Design review of a minibinder against ClpS

The target was the ATP-dependent Clp protease adapter protein ClpS from Candidatus Nitrosoglobus terrae.

Target sequence: MGWLMGKLYPDEGNKDIFAIGVAKPKIKPPSMYKVVMLNDDYTPMEFVVKILQTFFAMNLEQATRIMWQVHIEGQGICGVFTYEIAETKMAQVNEYSVNNQHPLKCILEKA

Starting binder sequence: SRARYERLKRALRLIERYIKTRQRALKGLKRLAKRSRRNRRPYEAQIAYVERMIVLSRRYRARVKRALRRLAQ

Predicted structure:
Amino acid sequence: MGWLMGKLYPDEGNKDIFAIGVAKPKIKPPSMYKVVMLNDDYTPMEFVVKILQTFFAMNLEQATRIMWQVHIEGQGICGVFTYEIAETKMAQVNEYSVNNQHPLKCILEKA
Amino acid sequence: SRARYERLKRALRLIERYIKTRQRALKGLKRLAKRSRRNRRPYEAQIAYVERMIVLSRRYRARVKRALRRLAQ
Repeated sequence: MGWLMGKLYPDEGNKDIFAIGVAKPKIKPPSMYKVVMLNDDYTPMEFVVKILQTFFAMNLEQATRIMWQVHIEGQGICGVFTYEIAETKMAQVNEYSVNNQHPLKCILEKA
Repeated sequence: SRARYERLKRALRLIERYIKTRQRALKGLKRLAKRSRRNRRPYEAQIAYVERMIVLSRRYRARVKRALRRLAQ
């Protein structure tokens, strides 16, 4: 019971505990990238749903919504990640698609 | 704009055609399930999947219809 039970980071107008606050980070957050799936006229709709579930952890409702968006709007955002993760996701989709004889592609776009 | 309106109208036609095709497939699957009473589980799983796809596609169709109404205002 010997430690302070009050908030370590109070958000009220009380400033007397500022000394125990945390200094703001001095570095910029990393740039984020969108993984963008591109429509084509050949890849089956069910393959697109499978990709979205497998590589982007979407449930069927999410995957179906993005699949329609890709088919209708020409593209859809699959997720937003740091560069290294986004590049890996893009590479996984593009390689898996080639291995299954489909032209489906993702690209990266800075968010 | 005119391009967005035409894209949404085309989208509506595509979704409706997909739903109709899935409804026909669903009827065929239900007939196969009836004829295969001892081995119905694969058909029942596929029926559930197709029913879910119809529901989800109808939801997206509703989004397209709302967008078209907004353009008409």

All structures and binding outcomes described here were predicted by computation, and none was measured.

1. With p.Leu56Arg, the binder was predicted to end up binding far worse than the starting design, which served as the first reference. Leu56, on the binder's second helix, had rested against target Leu60, Glu61 and Thr64. Although arginine could in principle have paired with Glu61, the mutant could not be placed reliably on the target. This suggested that the site needed a nonpolar surface more than a complementary charge, and Leu56 stayed.

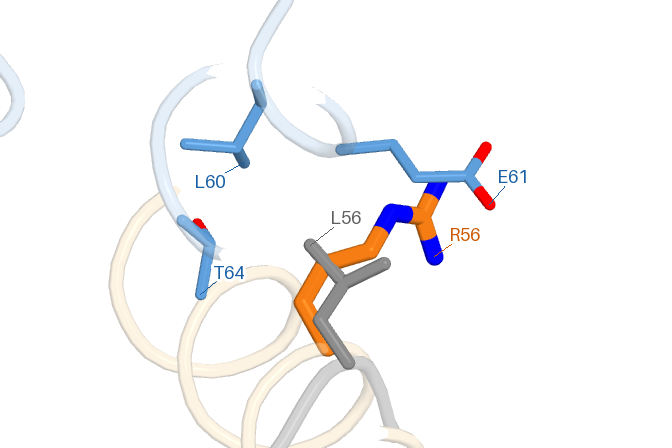
Binder mutation p.Leu56Arg, with the old side chain in gray, the new one in orange, and target Leu60, Glu61 and Thr64 in blue. Only one of the repeated predictions is pictured each time, with dashes for its possible hydrogen bonds; a bond that most other predictions lack is treated as absent in the text.

2. Predicted binding strength for the p.Tyr18Gln mutant seemed far lower than for the reference. Tyr18, on the binder's first helix, had lain against target Met45 and Trp68 and formed a hydrogen bond with target Glu46. With glutamine, no dependable binding arrangement emerged. Glutamine can form hydrogen bonds but lacks a broad nonpolar face, so losing the ring was the likelier problem. The mutation was dropped.

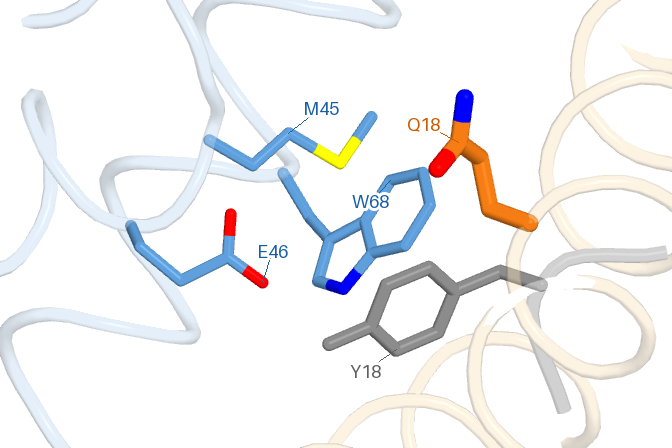
Binder mutation p.Tyr18Gln beside target Met45, Glu46 and Trp68.

3. Binding was evaluated for p.Ala11Val, which was predicted to hurt it severely. Ala11, on the binder's first helix, had sat against target Ile72, and the valine mutant yielded no trustworthy model of the complex. One plausible reading was that this close approach left no room for a branched side chain, although valine also suits helices less well than alanine. Ala11 was kept.

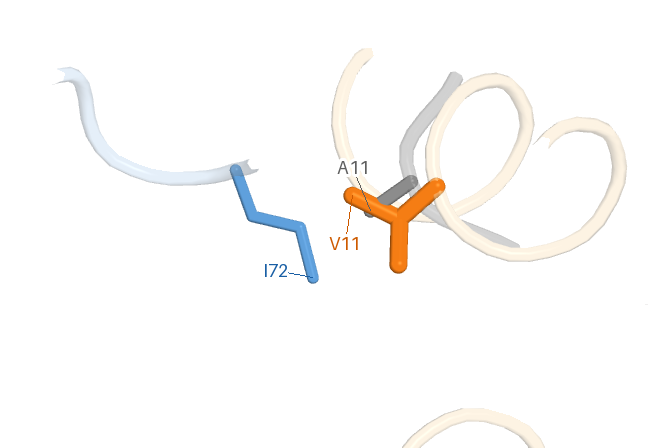
Binder mutation p.Ala11Val beside target Ile72.

4. The p.Leu56Phe mutant gained predicted affinity. Phenylalanine met the same target residues as leucine had, namely Leu60, Glu61 and Thr64, so the gain did not come from a new partner. Its larger, flat ring may have covered more of the nonpolar surface that those side chains offered. This mutant became the reference.

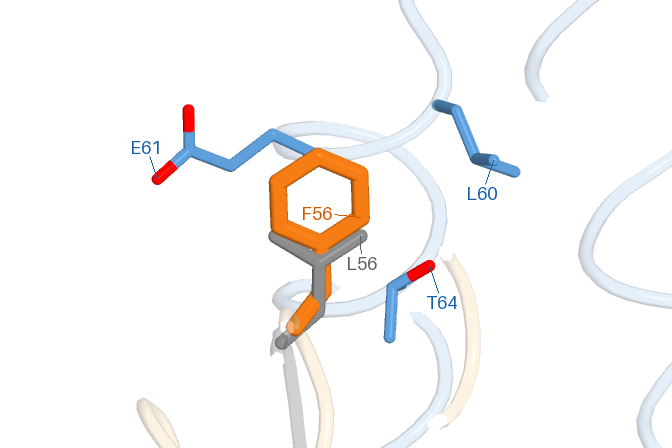
Binder mutation p.Leu56Phe with target Leu60, Glu61 and Thr64.

5. As for p.Tyr18Phe and p.Tyr49Phe together, the binder ended up with better predicted binding than the reference. Each mutation removed a hydroxyl and kept a ring. Binder Phe18 stayed against target Met45 and Trp68 but gave up the hydrogen bond to Glu46. On the second helix, binder Tyr49 had contacted only target Leu60, whereas Phe49 also reached target Glu46, Val49 and Lys50. Binder Met53 meanwhile lost its contact with target Leu60. A less polar ring may have settled more fully at position 49, but neither mutation was tried alone, so the credit could not be assigned. Both entered the reference.

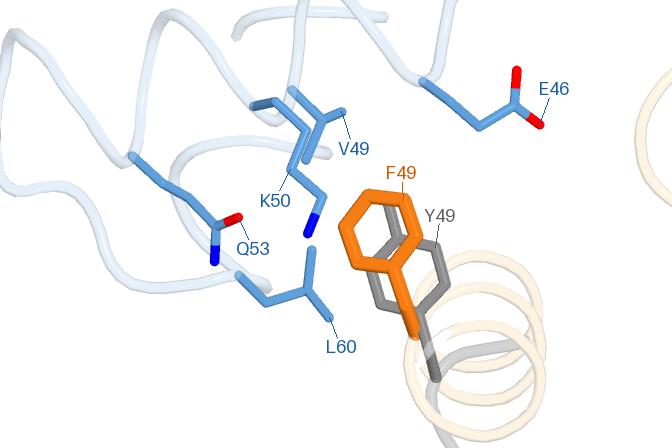
Binder mutation p.Tyr49Phe among target Glu46, Val49, Lys50, Gln53 and Leu60.

6. Computed binding strength for the p.Phe18Val mutant appeared much lower than for the reference. Valine still touched target Met45 and Trp68, and binder Leu14 gained a contact with that tryptophan, so the contacts alone did not explain the drop. A short, branched side chain probably covered these partners less fully than a ring. Together with the glutamine result, this pointed to a preference for an aromatic residue, and Phe18 was retained.

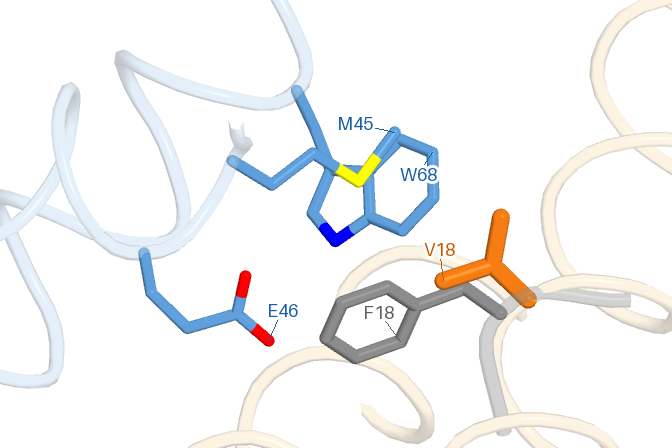
Binder mutation p.Phe18Val near target Met45, Glu46 and Trp68.

7. When binding was modelled for p.Met53Leu, the mutation neither helped nor hurt appreciably. In the reference, Met53 on the binder's second helix lay against target Glu46 and Val49. Leucine kept the Glu46 contact and exchanged target Val49 for Thr64. The position seemed to accept another nonpolar side chain of similar size, and the reference kept Met53.

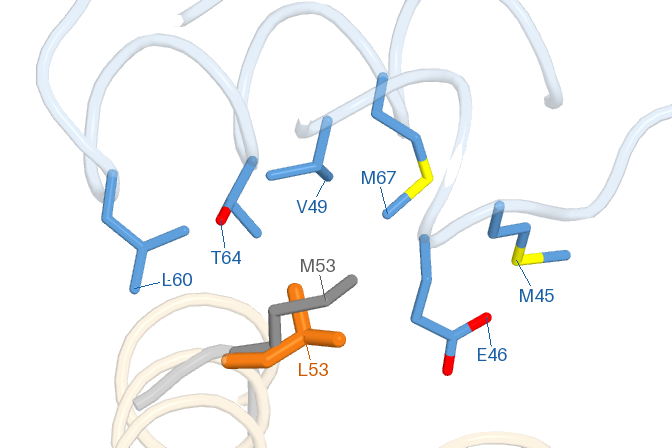
Binder mutation p.Met53Leu among target Met45, Glu46, Val49, Leu60, Thr64 and Met67.

8. The p.Phe56Met mutant lost a great deal of predicted affinity. Methionine reached target Leu60, Glu61 and Thr64, just as phenylalanine had, but binder Phe49 lost its contact with Leu60. The rigid ring at position 56 may have supported the fit around that target leucine in a way that a flexible chain did not. Nonpolar character alone apparently could not match it, and Phe56 remained.

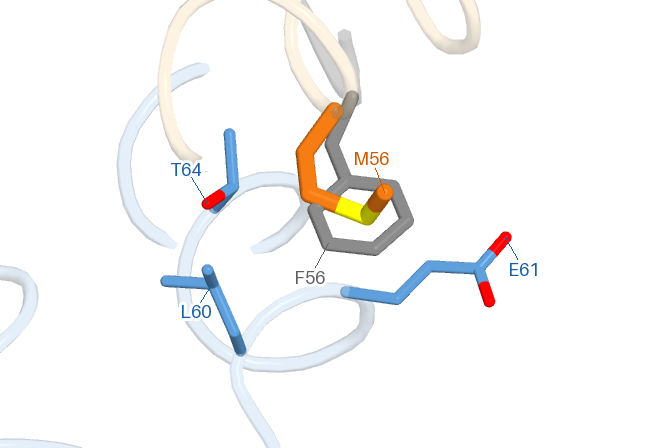
Binder mutation p.Phe56Met with target Leu60, Glu61 and Thr64.

9. With p.Arg59Gln, the binder was predicted to bind about as well as before. Arg59, on the binder's second helix, had formed a salt bridge with target Glu61, which glutamine only grazed. The charge pair therefore seemed to contribute little, as often happens when water competes for charged groups at a protein surface. The reference was unchanged.

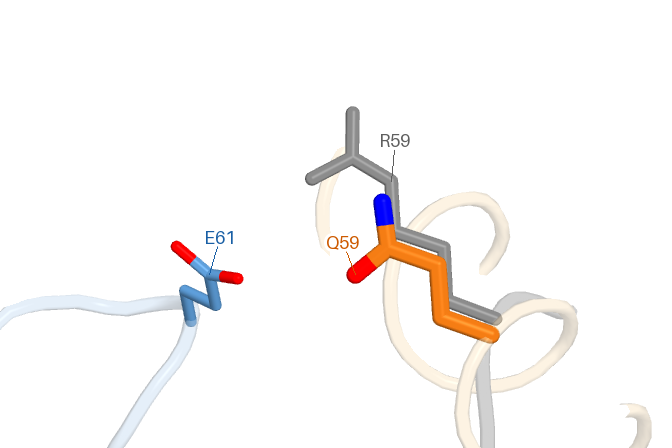
Binder mutation p.Arg59Gln beside target Glu61.

10. Modelled binding strength for the p.Tyr60Phe mutant seemed level with the reference. Binder Tyr60, on the second helix, had leaned on target Arg65, Trp68 and Ile72. Phenylalanine kept those partners and added target Gln69. The ring appeared to do the work here, with little need for the hydroxyl, but the swap brought no clear gain and Tyr60 stayed.

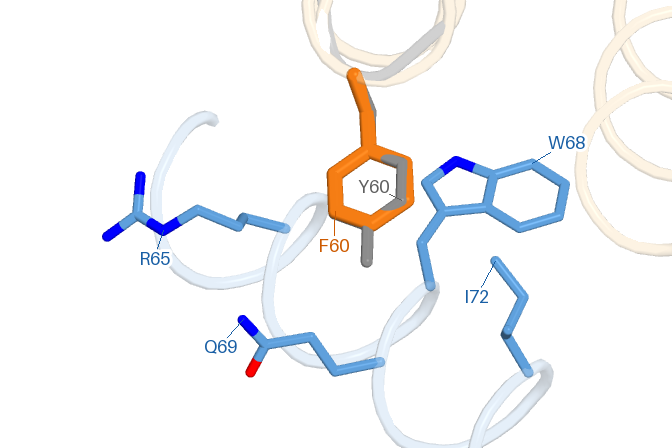
Binder mutation p.Tyr60Phe with target Arg65, Trp68, Gln69 and Ile72.

11. Binding was computed for p.Phe49Trp, which hurt it badly. Binder Phe49 had fitted among target Glu46, Val49, Lys50 and Leu60, and tryptophan kept these contacts except the one with Lys50. That modest difference hardly explained so large a loss. The bulkier double ring may have sat awkwardly in a space that suited phenylalanine. The mutation was not carried forward.

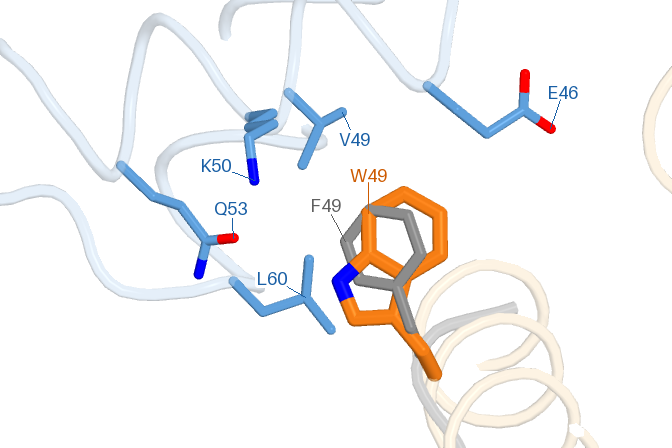
Binder mutation p.Phe49Trp among target Glu46, Val49, Lys50, Gln53 and Leu60.

12. The p.Met53Ala mutant lost much of its predicted affinity. Where methionine had pressed against target Glu46 and Val49, alanine made only glancing contact with target Leu60 and Thr64. Since leucine had been tolerated, the position probably needed enough nonpolar bulk to fill the space between the two proteins, and a lone methyl group left a gap. Met53 was kept.

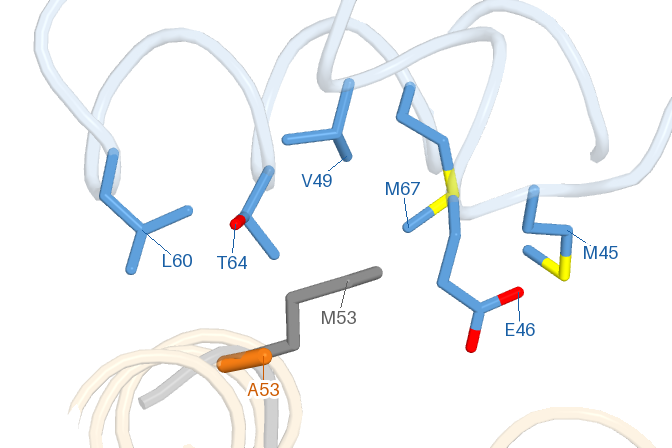
Binder mutation p.Met53Ala among target Met45, Glu46, Val49, Leu60, Thr64 and Met67.

13. As for p.Phe49Asp combined with p.Arg59Lys, the binder ended up with far worse predicted binding. Binder Asp49 lost the ring's contacts with target Glu46, Val49 and Lys50 and scarcely reached Leu60, which binder Met53 now contacted again. Binder Lys59 preserved the salt bridge to target Glu61. Replacing a well-seated ring with a short, charged group seemed the likelier cause, especially as position 59 had tolerated glutamine, but the two mutations were not separated. Neither was adopted.

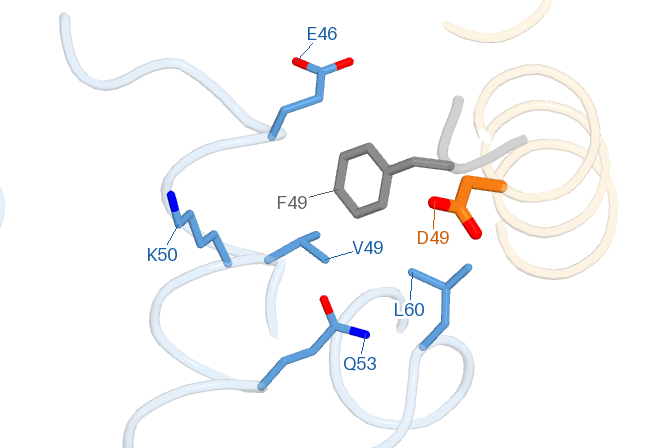
Binder mutation p.Phe49Asp among target Glu46, Val49, Lys50, Gln53 and Leu60.

14. Predicted binding strength for the p.Arg52Gly mutant seemed higher than for the reference. Arg52, on the binder's second helix, had rested on target Leu60, and its original salt bridge to target Glu61 was already absent from the reference. Glycine only brushed Leu60, so the contacts did not explain the gain. Removing a long side chain might have eased crowding, even though glycine usually destabilizes helices. This mutant became the reference.

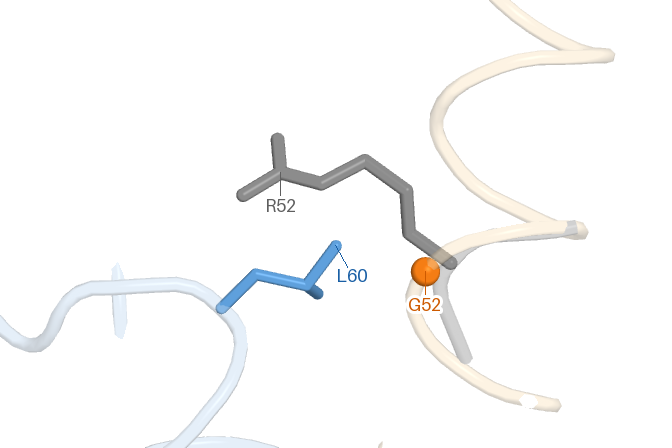
Binder mutation p.Arg52Gly beside target Leu60.

15. Binding was evaluated for p.Leu14Lys, which was predicted neither to help nor to hurt. Leu14, on the binder's first helix, had only skimmed target Trp68 and His71, and lysine did the same. The position probably lay at the rim of the interface, where a charged tip could stay in water. The reference kept Leu14.

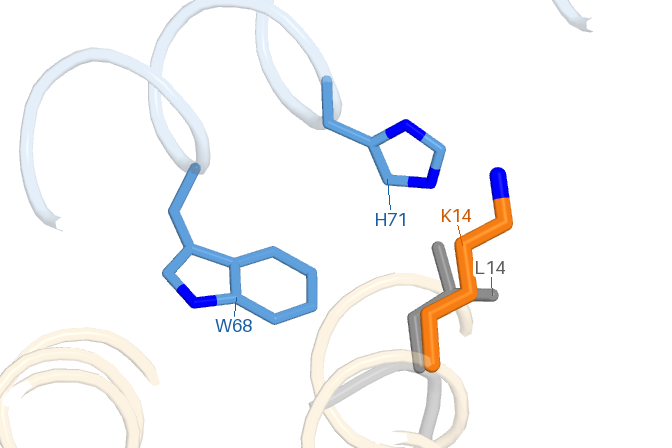
Binder mutation p.Leu14Lys near target Trp68 and His71.

16. The p.Leu14Met mutant kept roughly the predicted affinity of the reference. In place of leucine's faint contacts with target Trp68 and His71, methionine settled against His71. The closer contact brought no clear benefit, which again suggested a peripheral, permissive position. The mutation was not retained.

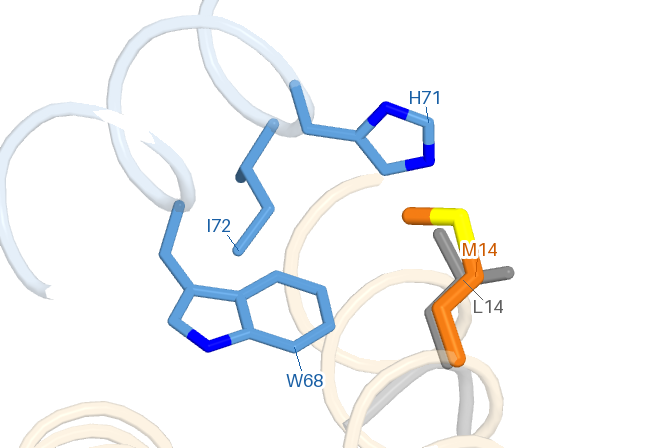
Binder mutation p.Leu14Met near target Trp68, His71 and Ile72.

17. With p.Gly52Ile and p.Phe56Asp together, the binder was predicted to end up binding far worse. Binder Ile52 made fuller contact with target Leu60 than glycine had. Binder Asp56 lost the ring's contact with Leu60 but still touched target Glu61 and Thr64. It formed a hydrogen bond to the backbone of Glu61 while bringing its negative charge close to that acidic side chain. Elsewhere, binder Met53 parted from target Val49, and binder Tyr60 from target Ile72. Charge repulsion and loss of the ring were plausible causes, though a contribution from Ile52 could not be excluded. Both mutations were dropped.

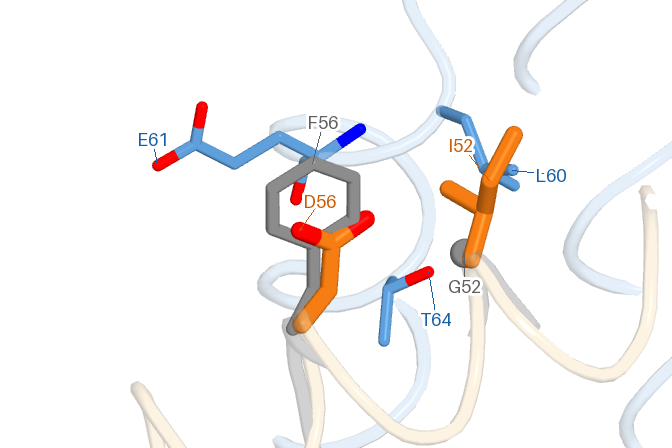
Binder mutations p.Phe56Asp and p.Gly52Ile with target Leu60, Glu61 and Thr64.

The best design overall was mutant 14, which carried p.Tyr18Phe, p.Tyr49Phe, p.Arg52Gly and p.Leu56Phe. It was predicted to bind far better than the starting design, and its interface was modelled with confidence.

Final binder sequence: SRARYERLKRALRLIERFIKTRQRALKGLKRLAKRSRRNRRPYEAQIAFVEGMIVFSRRYRARVKRALRRLAQ

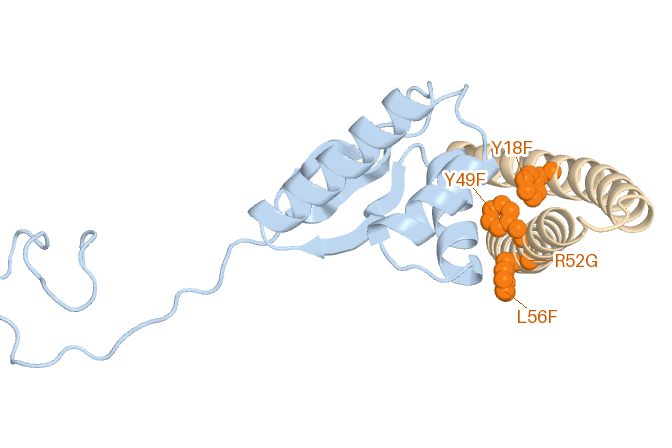
The whole final complex, with the target in pale blue, the binder in pale orange and the side chains that differ from the start as orange spheres.

Against this helical face of ClpS, the predictions favored closely fitted nonpolar side chains, above all phenylalanines. Binder Phe18 covered target Met45 and Trp68, binder Phe49 sat among target Glu46, Val49, Lys50 and Leu60, and binder Phe56 lay across target Leu60, Glu61 and Thr64. They also favored the bulk of methionine or leucine at binder position 53, a small alanine at 11 opposite target Ile72, and, for unclear reasons, glycine over arginine at 52.

Binder position 60 accepted either tyrosine or phenylalanine, position 14 accepted leucine, lysine or methionine, and the salt bridge from position 59 appeared dispensable. The final model also held a hydrogen bond from binder Ser57 to target Trp68, salt bridges from binder Arg7 and Arg22 to target Glu73 and Glu46 respectively, and a possible repulsion between binder Arg63 and target Arg65. None of those binder residues was mutated, so their importance remained unknown.

The predictions argued against glutamine or valine at binder position 18, valine at 11, tryptophan at 49, alanine at 53, and arginine or methionine at 56. Aspartate at 49 or 56 also looked best avoided, although each was tried only alongside another mutation. At the central positions, the favored side chains were both nonpolar and matched in size and shape to the target surface.